The target is a YmaF family protein from Bacillales: MHDHEIEQMKWMGRNVHVHQYSTQTSVNDGHSHTVQGTTSPVKNTMGHVHNYEGTTTFDDGHVHRFSGTTGPPIYSADGTHYHMLTGTTTFNDGHTHQYTGWTGKNVSG

The starting binder is an antibody Fv: VH: QVQLQESGPGLVKPSETLSLTCTVSGGSISNARNLWGWIRQPPGKGLEWIGSIFYYGTTNYNPSLKSRVTISVDTSKNQFSLKMNSMTAADTAVYYCARDDITYDDELGTPTLTGFDYWGQGTLVTVSS VL: QSALTQPPSVSGAPGQRVAISCTGSSANIGAGQLVHWYQQLPRTAPKLLIYGNNKRPSGVPDRFSGSQSGTSASLVITGLQPEDEADYFCQSEIQGLAIQVFGTGTKVTVL

Folding the sequences together gives this model.
Amino acid sequence: MHDHEIEQMKWMGRNVHVHQYSTQTSVNDGHSHTVQGTTSPVKNTMGHVHNYEGTTTFDDGHVHRFSGTTGPPIYSADGTHYHMLTGTTTFNDGHTHQYTGWTGKNVSG
Amino acid sequence: QVQLQESGPGLVKPSETLSLTCTVSGGSISNARNLWGWIRQPPGKGLEWIGSIFYYGTTNYNPSLKSRVTISVDTSKNQFSLKMNSMTAADTAVYYCARDDITYDDELGTPTLTGFDYWGQGTLVTVSS
Amino acid sequence: QSALTQPPSVSGAPGQRVAISCTGSSANIGAGQLVHWYQQLPRTAPKLLIYGNNKRPSGVPDRFSGSQSGTSASLVITGLQPEDEADYFCQSEIQGLAIQVFGTGTKVTVL
């Protein structure tokens, strides 16, 4: 029982990385929200992408949910990388918000 | 050096569809750091952004044009294209393709756009019967 | 997606200083979105002149400078030269939408 789970946890903790993100949505209906969180863990392979999902900050009396997949990696001169995230939140309180932003640099385990 | 060149018809009849292609040379269109854009300029007037595309297909459009514009990329030909439906005389303009670049700004600690750093020479499209 | 507002024209004698304003809103420049500037000589494609509010690409003389404050940006040309006679456009982005917005354009005339 525990051997398989331990191997999966070891594998997930090695050679994988995540990105944190925090970006503002568009202003709709007189307000905006923050789309923030941590991406799914993924191996640093050529052309990789991350999934992300979450709930926005509570603003103007409500929240929205979001989910998506990042763009491919963009490398900095020091060999670290980041990704673009873009999307539209769920329809709540009579509207949606769009967002376009960037992850922070890769973070290993 | 990266070079961009527009190609397509110079004359389009009213209500018909404009199709333009931008050929990229001296560099690869398949670069996650770049957005590939279309900008137009009516004679004697200012610049209007039409839309931009990443090589992997994500697009952004000027909302005033979105209903009749499609931008696409063909990575095998190192090209991206503009299709604009329902052309009118108001669409007569020079059409430019251009490259926007994304760089990490160490002072700000975030990626930033550099603006359109390479432009094609432009192609005049006249809408006339 | 309203254009950023620029004066239609400014003029100056050779050697003088001219300034071109670019007025946006709380949804673009005022939200912290960067401003870029382009020079367009007659019958040519625009050329990137200033990016990231105040940075010059290689080959752009230091007599061109940019700044941003609040909801507005400014391009300053010092030591005005006859070859600076051109149209100048600012550009920024609308928060969250990835929508690019150009300014209305300013013709600089060298007297």
């Amino acid at each position: 029982m525990h051997d398989h789970e331990i191997e999966q946890m070891k594998w997930m903790g090695r050679n994988v990385h995540v990105h944190q993100y925090s970006t503002q949505t568009s202003v709709n209906d007189g307000h905006s929200h923050t789309v923030q969180g941590t991406t799914s863990p993924v191996k640093n392979t050529m052309g990789h992408v991350h999934n992300y999902e979450g709930t926005t900050t509570f603003d103007d009396g409500h929240v929205h949910r979001f989910s998506g997949t990042t763009g491919p990696p963009i490398y900095s001169a020091d060999g670290t990388h980041y990704h673009m995230l873009t999307g539209t939140t769920t329809f709540n309180d009579g509207h949606t918000h769009q967002y376009t932003g960037w992850t922070g640099k890769n973070v290993s385990g | 050096q990266v070079q961009l060149q527009e190609s397509g018809p110079g004359l389009v009849k009213p209500s018909e569809t404009l199709s333009l292609t931008c050929t990229v040379s001296g560099g690869s269109i398949s670069n996650a750091r770049n957005l590939w854009g279309w900008i137009r300029q009516p004679p004697g007037k200012g610049l209007e952004w039409i839309g931009s595309i990443f090589y992997y297909g994500t697009t952004n459009y000027n909302p005033s044009l979105k209903s009749r514009v499609t931008i696409s990329v063909d990575t095998s030909k190192n090209q991206f294209s503009l299709k604009m439906n329902s052309m009118t005389a108001a669409d007569t303009a020079v059409y430019y393709c251009a490259r926007d670049d994304i760089t990490y700004d160490d002072e700000l600690g975030t990626p930033t756009l550099t603006g359109f750093d390479y432009w094609g020479q432009g192609t005049l499209v006249t809408v006339s019967s | 997606q309203s254009a950023l507002t620029q004066p239609p024209s400014v003029s100056g004698a050779p050697g003088q200083r001219v300034a071109i304003s670019c007025t946006g809103s709380s949804a673009n420049i005022g939200a912290g979105q960067l401003v870029h500037w382009y020079q367009q000589l007659p019958r040519t494609a625009p050329k990137l002149l200033i990016y990231g509010n105040n940075k010059r690409p290689s080959g752009v003389p230091d007599r061109f400078s940019g700044s941003q404050s609040g909801t507005s940006a400014s391009l300053v040309i010092t030591g005005l030269q006859p070859e600076d006679e051109a149209d100048y456009f600012c550009q920024s982005e609308i928060q969250g939408l990835a929508i690019q917005v150009f300014g209305t354009g300013t013709k600089v005339t060298v007297l």

The site is mostly strands, carrying target Ile74, Tyr82, Met84, Thr100 and Trp102, with loop residues such as Pro72 and Thr103. Numbering is sequential along each chain. Both structures and binding effects are predicted rather than measured, and may be mistaken.

What does heavy-chain A32E+Y55S do, given that Ala32 rests against target Pro72 and Tyr55 only grazes it?

Result: The pair is predicted to be tolerated, with no real gain, so the starting design remains the baseline, the design on which edits are made. Glu32 lies against target Ile74 instead, and Ser55 makes no lasting contact, perhaps an even trade.

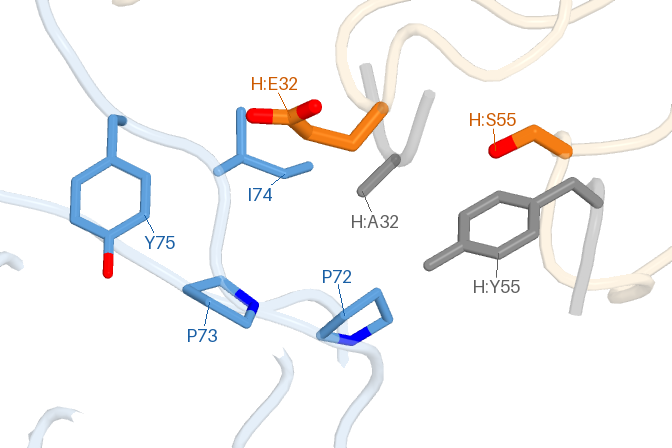
Heavy-chain A32E+Y55S, with old side chains gray, new ones orange, and target residues including Pro72 and Ile74 blue. These views use one predicted model apiece and draw its polar contacts as dashes; the text follows the consensus of the predictions, so the two can differ.

Heavy-chain Tyr56 covers target Gly71 and Pro72, while light-chain Gly96 forms backbone-to-backbone hydrogen bonds with target Tyr99 and Thr100. How does heavy-chain Y56D + light-chain G96S fare?

Result: Predicted affinity decreases sharply, and the baseline stands. No reliable bound arrangement emerges, so lost ring packing and disturbed backbone pairing are only possible explanations.

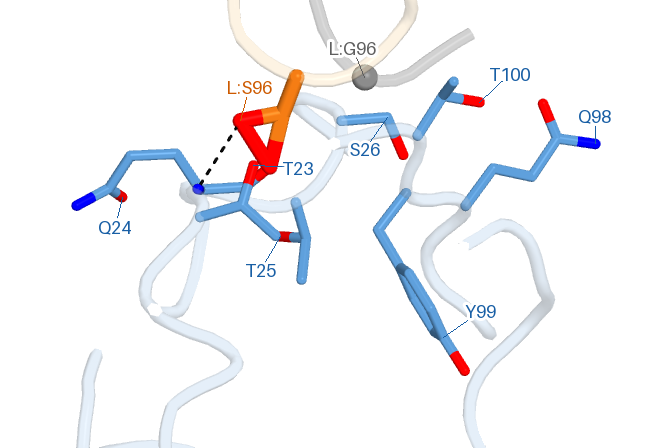
Light-chain G96S near target Thr25, Tyr99 and Thr100.

What about heavy-chain F54L+P111L, where Phe54 meets target Met84 and Pro111 meets target Tyr82 and Trp102?

Result: This round comes out ahead in the prediction and becomes the baseline. Both leucines keep the old contacts, Leu111 also reaches target Ile74, and heavy-chain Leu113 settles against target Trp102. Leucine may fill this hydrophobic patch better than compact proline, though neither edit is tested alone.

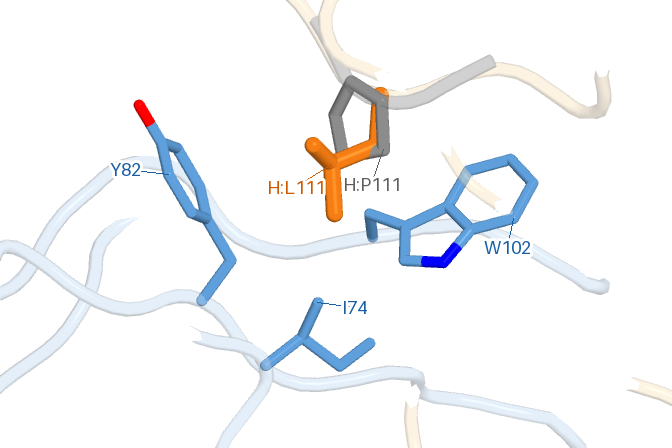
Heavy-chain P111L with target Ile74, Tyr82 and Trp102.

With heavy-chain Tyr56 on target Gly71 and Pro72, and heavy-chain Leu113 on target Trp102, what follows from Y56L+L113Q?

Result: The edits are predicted to be very damaging and are dropped. The complex cannot be modelled with confidence, but losing a flat ring or putting a polar amide beside tryptophan could each weaken packing.

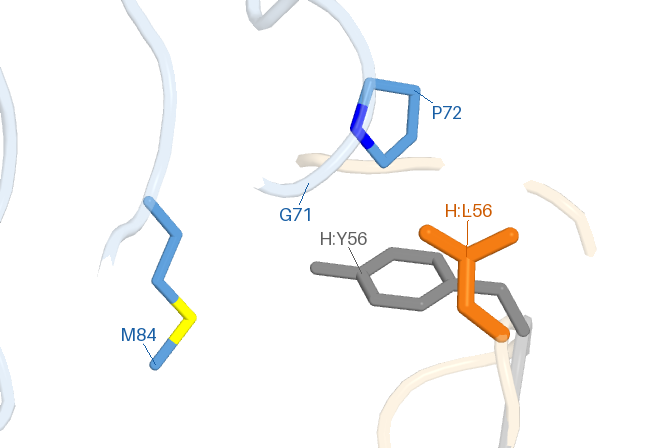
Heavy-chain Y56L laid onto the earlier design's pose, near target Gly71, Pro72 and Met84.

In CDR-H1, Ala32 now skims target Pro72, Pro73 and Ile74, and Arg33 leans on that isoleucine. What is the effect of heavy-chain A32Y+R33Y?

Result: It is expected to hurt badly, leaving the baseline unchanged. There is no trustworthy pose to inspect; two bulky rings may crowd this edge of the site.

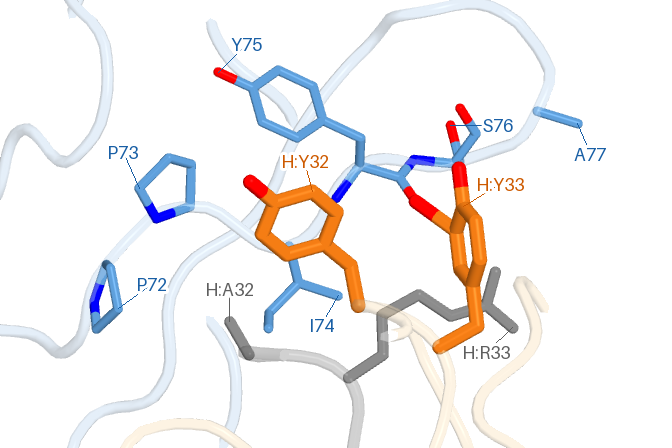
Heavy-chain A32Y+R33Y beside target Pro72 through Ala77.

How does heavy-chain T58I+T112G do, when Thr58 only brushes target Thr86 and Thr112 only brushes target Trp102?

Result: Predicted affinity increases, and both edits are carried forward. The contacts remain faint and do not explain the gain.

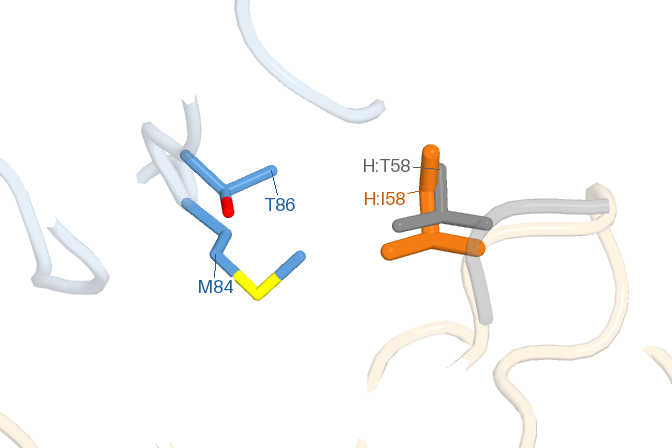
Heavy-chain T58I near target Met84 and Thr86.

In CDR-H3, Thr110 hydrogen-bonds to the backbone of target Thr103, and Leu111 spans target Ile74, Tyr82 and Trp102. What does heavy-chain T110F+L111P bring?

Result: The pair is predicted to impair binding and is set aside. Phe110 lies against target Thr103 and Gly104 without the bond, and Pro111 misses target Ile74. These losses seem to outweigh new packing by heavy-chain Ile102 on target Tyr82 and heavy-chain Tyr104 on target Lys105.

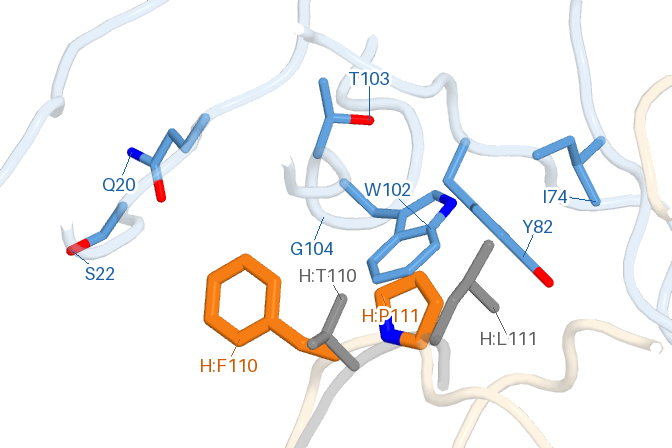
Heavy-chain T110F+L111P with target Ile74, Tyr82, Trp102 and Thr103.

And heavy-chain T110F+L113S, which replaces the same hydrogen-bonding threonine along with Leu113, now only lightly touching target Trp102?

Result: This comes out behind in the prediction, so the baseline holds. Neither new residue keeps a steady contact. Heavy-chain Ala32 gains packing on target Pro72, but light-chain Gly96 loses its bond to target Thr100. Both Phe110 rounds suggest, without isolating it, that the threonine's bond matters.

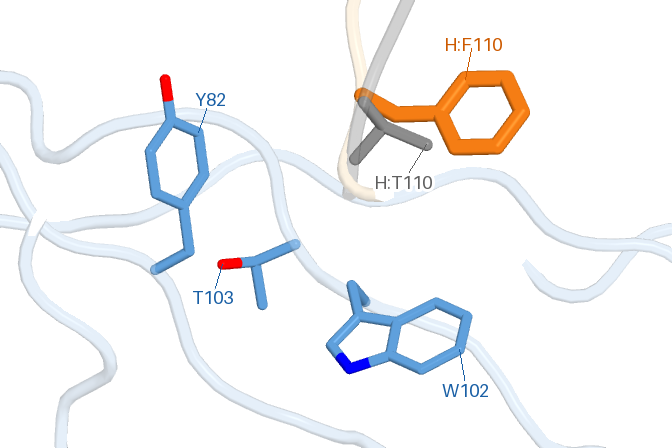
Heavy-chain T110F near target Tyr82, Trp102 and Thr103.

Heavy-chain Tyr104 grazes target Tyr82, while heavy-chain Leu111 sits on target Ile74, Tyr82 and Trp102. What happens with Y104F+L111K?

Result: Predicted affinity decreases, and neither edit is kept. Phe104 presses on target Tyr82, and heavy-chain Ala32 on target Pro72. Lys111 retains both aromatic contacts and hydrogen-bonds to the backbone of target Trp102 and Thr103, but loses Ile74. The added bonds may not repay placing a charge on a hydrophobic patch.

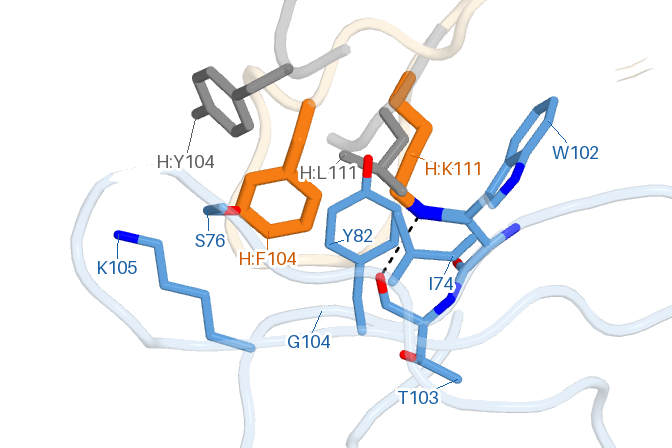
Heavy-chain Y104F+L111K with target Ile74, Tyr82, Trp102 and Thr103.

What comes of heavy-chain I102T + light-chain A98L, whose original residues rest on target Trp102 and Thr100, respectively?

Result: The pair is predicted to be advantageous and joins the baseline. Both contacts persist, heavy-chain Ala32 closes onto target Pro72, and light-chain Gln95 gains a hydrogen bond to target Ser32. The larger leucine may cover its partner more fully, though either edit could be responsible.

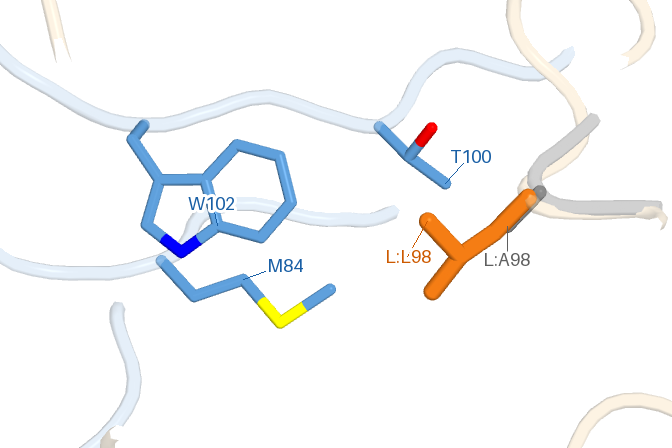
Light-chain A98L near target Met84, Thr100 and Trp102.

How does heavy-chain A32V+R33P fare, with Ala32 against target Pro72 and Arg33 just skimming target Ile74 and Tyr75?

Result: It falls far behind in the prediction and is discarded. Pro33 meets target Ile74, which Val32 merely grazes. Heavy-chain Tyr55 bonds to the backbone of target Pro73 and heavy-chain Tyr56 reaches target Ile74, but heavy-chain Thr102 and Leu111 lose target Trp102 and Ile74, respectively. Reshaping CDR-H1 may unseat CDR-H3.

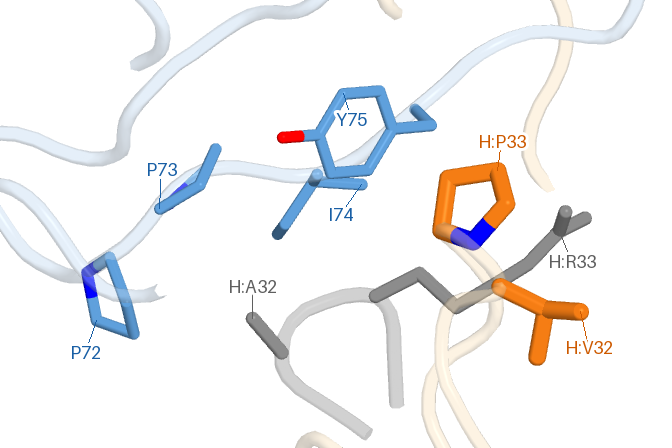
Heavy-chain A32V+R33P beside target Pro72 through Tyr75.

Heavy-chain Tyr104 now lies against target Tyr82, and light-chain Glu93 has no regular target partner. What does heavy-chain Y104L + light-chain E93D do?

Result: It is predicted to impair binding severely, and the baseline stays. Leu104 only brushes target Lys105, and Asp93 remains unengaged. Heavy-chain Thr102 gains a hydrogen bond to target Tyr82, but heavy-chain Thr110 loses its bond and Leu111 its contact with target Ile74. The ring, the glutamate or both may help position CDR-H3.

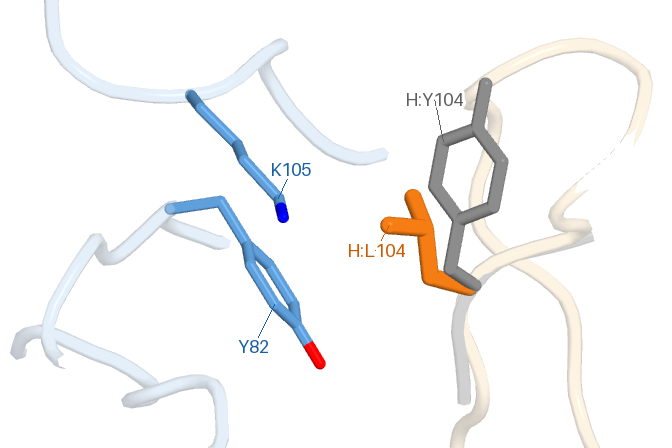
Heavy-chain Y104L with target Tyr82 and Lys105.

What about heavy-chain T110D + light-chain E93N, replacing the threonine bonded to target Thr103 and that same glutamate?

Result: Predicted affinity decreases steeply, so both edits are left behind. Neither new residue holds a target contact, and heavy-chain Leu111 again loses target Ile74. Aspartate lacks threonine's hydroxyl donor, and Glu93 may support the interface indirectly.

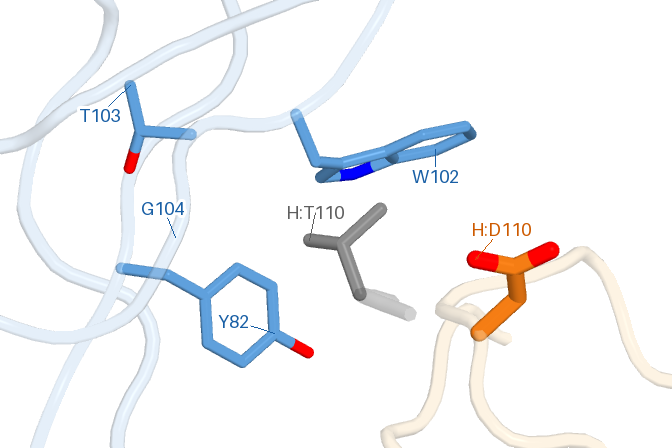
Heavy-chain T110D near target Trp102, Thr103 and Gly104.

What follows from heavy-chain Y56L+I58T, where Tyr56 covers target Gly71 and Pro72 and Ile58 just reaches target Thr86?

Result: The pair is expected to hurt greatly and is not adopted. Leu56 keeps target Pro72 but loses Gly71, and Thr58 has no stable contact. A flat ring probably suits this glycine-proline surface better, although reverting position 58 may contribute.

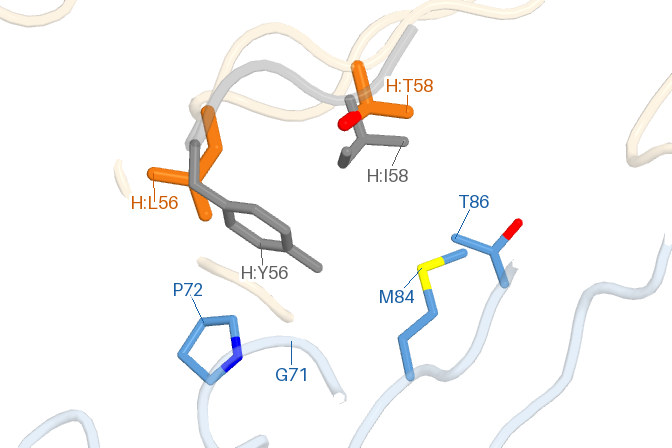
Heavy-chain Y56L+I58T with target Gly71, Pro72, Met84 and Thr86.

The best design carries heavy-chain F54L+T58I+I102T+P111L+T112G and light-chain A98L. It comes out far ahead of the start in the prediction, with a confidently modelled interface: VH: QVQLQESGPGLVKPSETLSLTCTVSGGSISNARNLWGWIRQPPGKGLEWIGSILYYGITNYNPSLKSRVTISVDTSKNQFSLKMNSMTAADTAVYYCARDDTTYDDELGTLGLTGFDYWGQGTLVTVSS VL: QSALTQPPSVSGAPGQRVAISCTGSSANIGAGQLVHWYQQLPRTAPKLLIYGNNKRPSGVPDRFSGSQSGTSASLVITGLQPEDEADYFCQSEIQGLLIQVFGTGTKVTVL

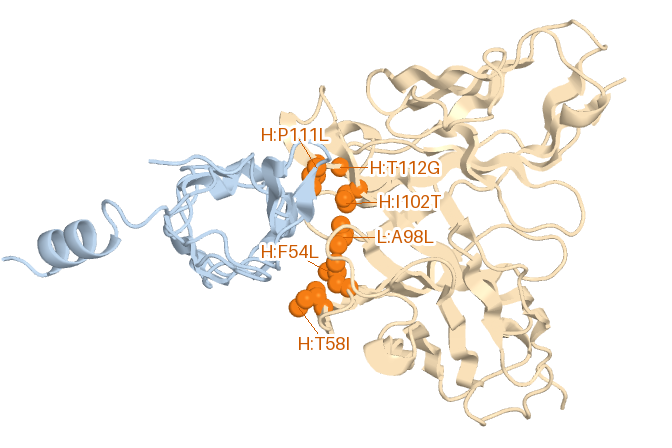
The whole final complex, with the target pale blue, the binder pale orange and side chains that differ from the start as orange spheres.

The predictions favor hydrophobic cover over target Ile74, Tyr82 and Trp102, led by heavy-chain Leu111 and supported by heavy-chain Thr102, Tyr104 and Leu113. Elsewhere on the heavy chain, they favor a hydroxyl at 110 for the backbone of target Thr103 and tyrosine at 56 over target Gly71 and Pro72, while leucine at 54 suffices for target Met84. On the light chain, they favor hydrogen bonds from Gln95 and the Gly96 backbone, with Leu97 against target Ser26 and Gln98, and Leu98 against target Thr100.

Because all edits come in pairs, the cautions are inferences. The predictions disfavor replacing heavy-chain Tyr56, Thr110 or light-chain Glu93, putting lysine or proline at heavy-chain 111 or polar residues at 113, and introducing paired tyrosines or valine and proline at heavy-chain 32 and 33.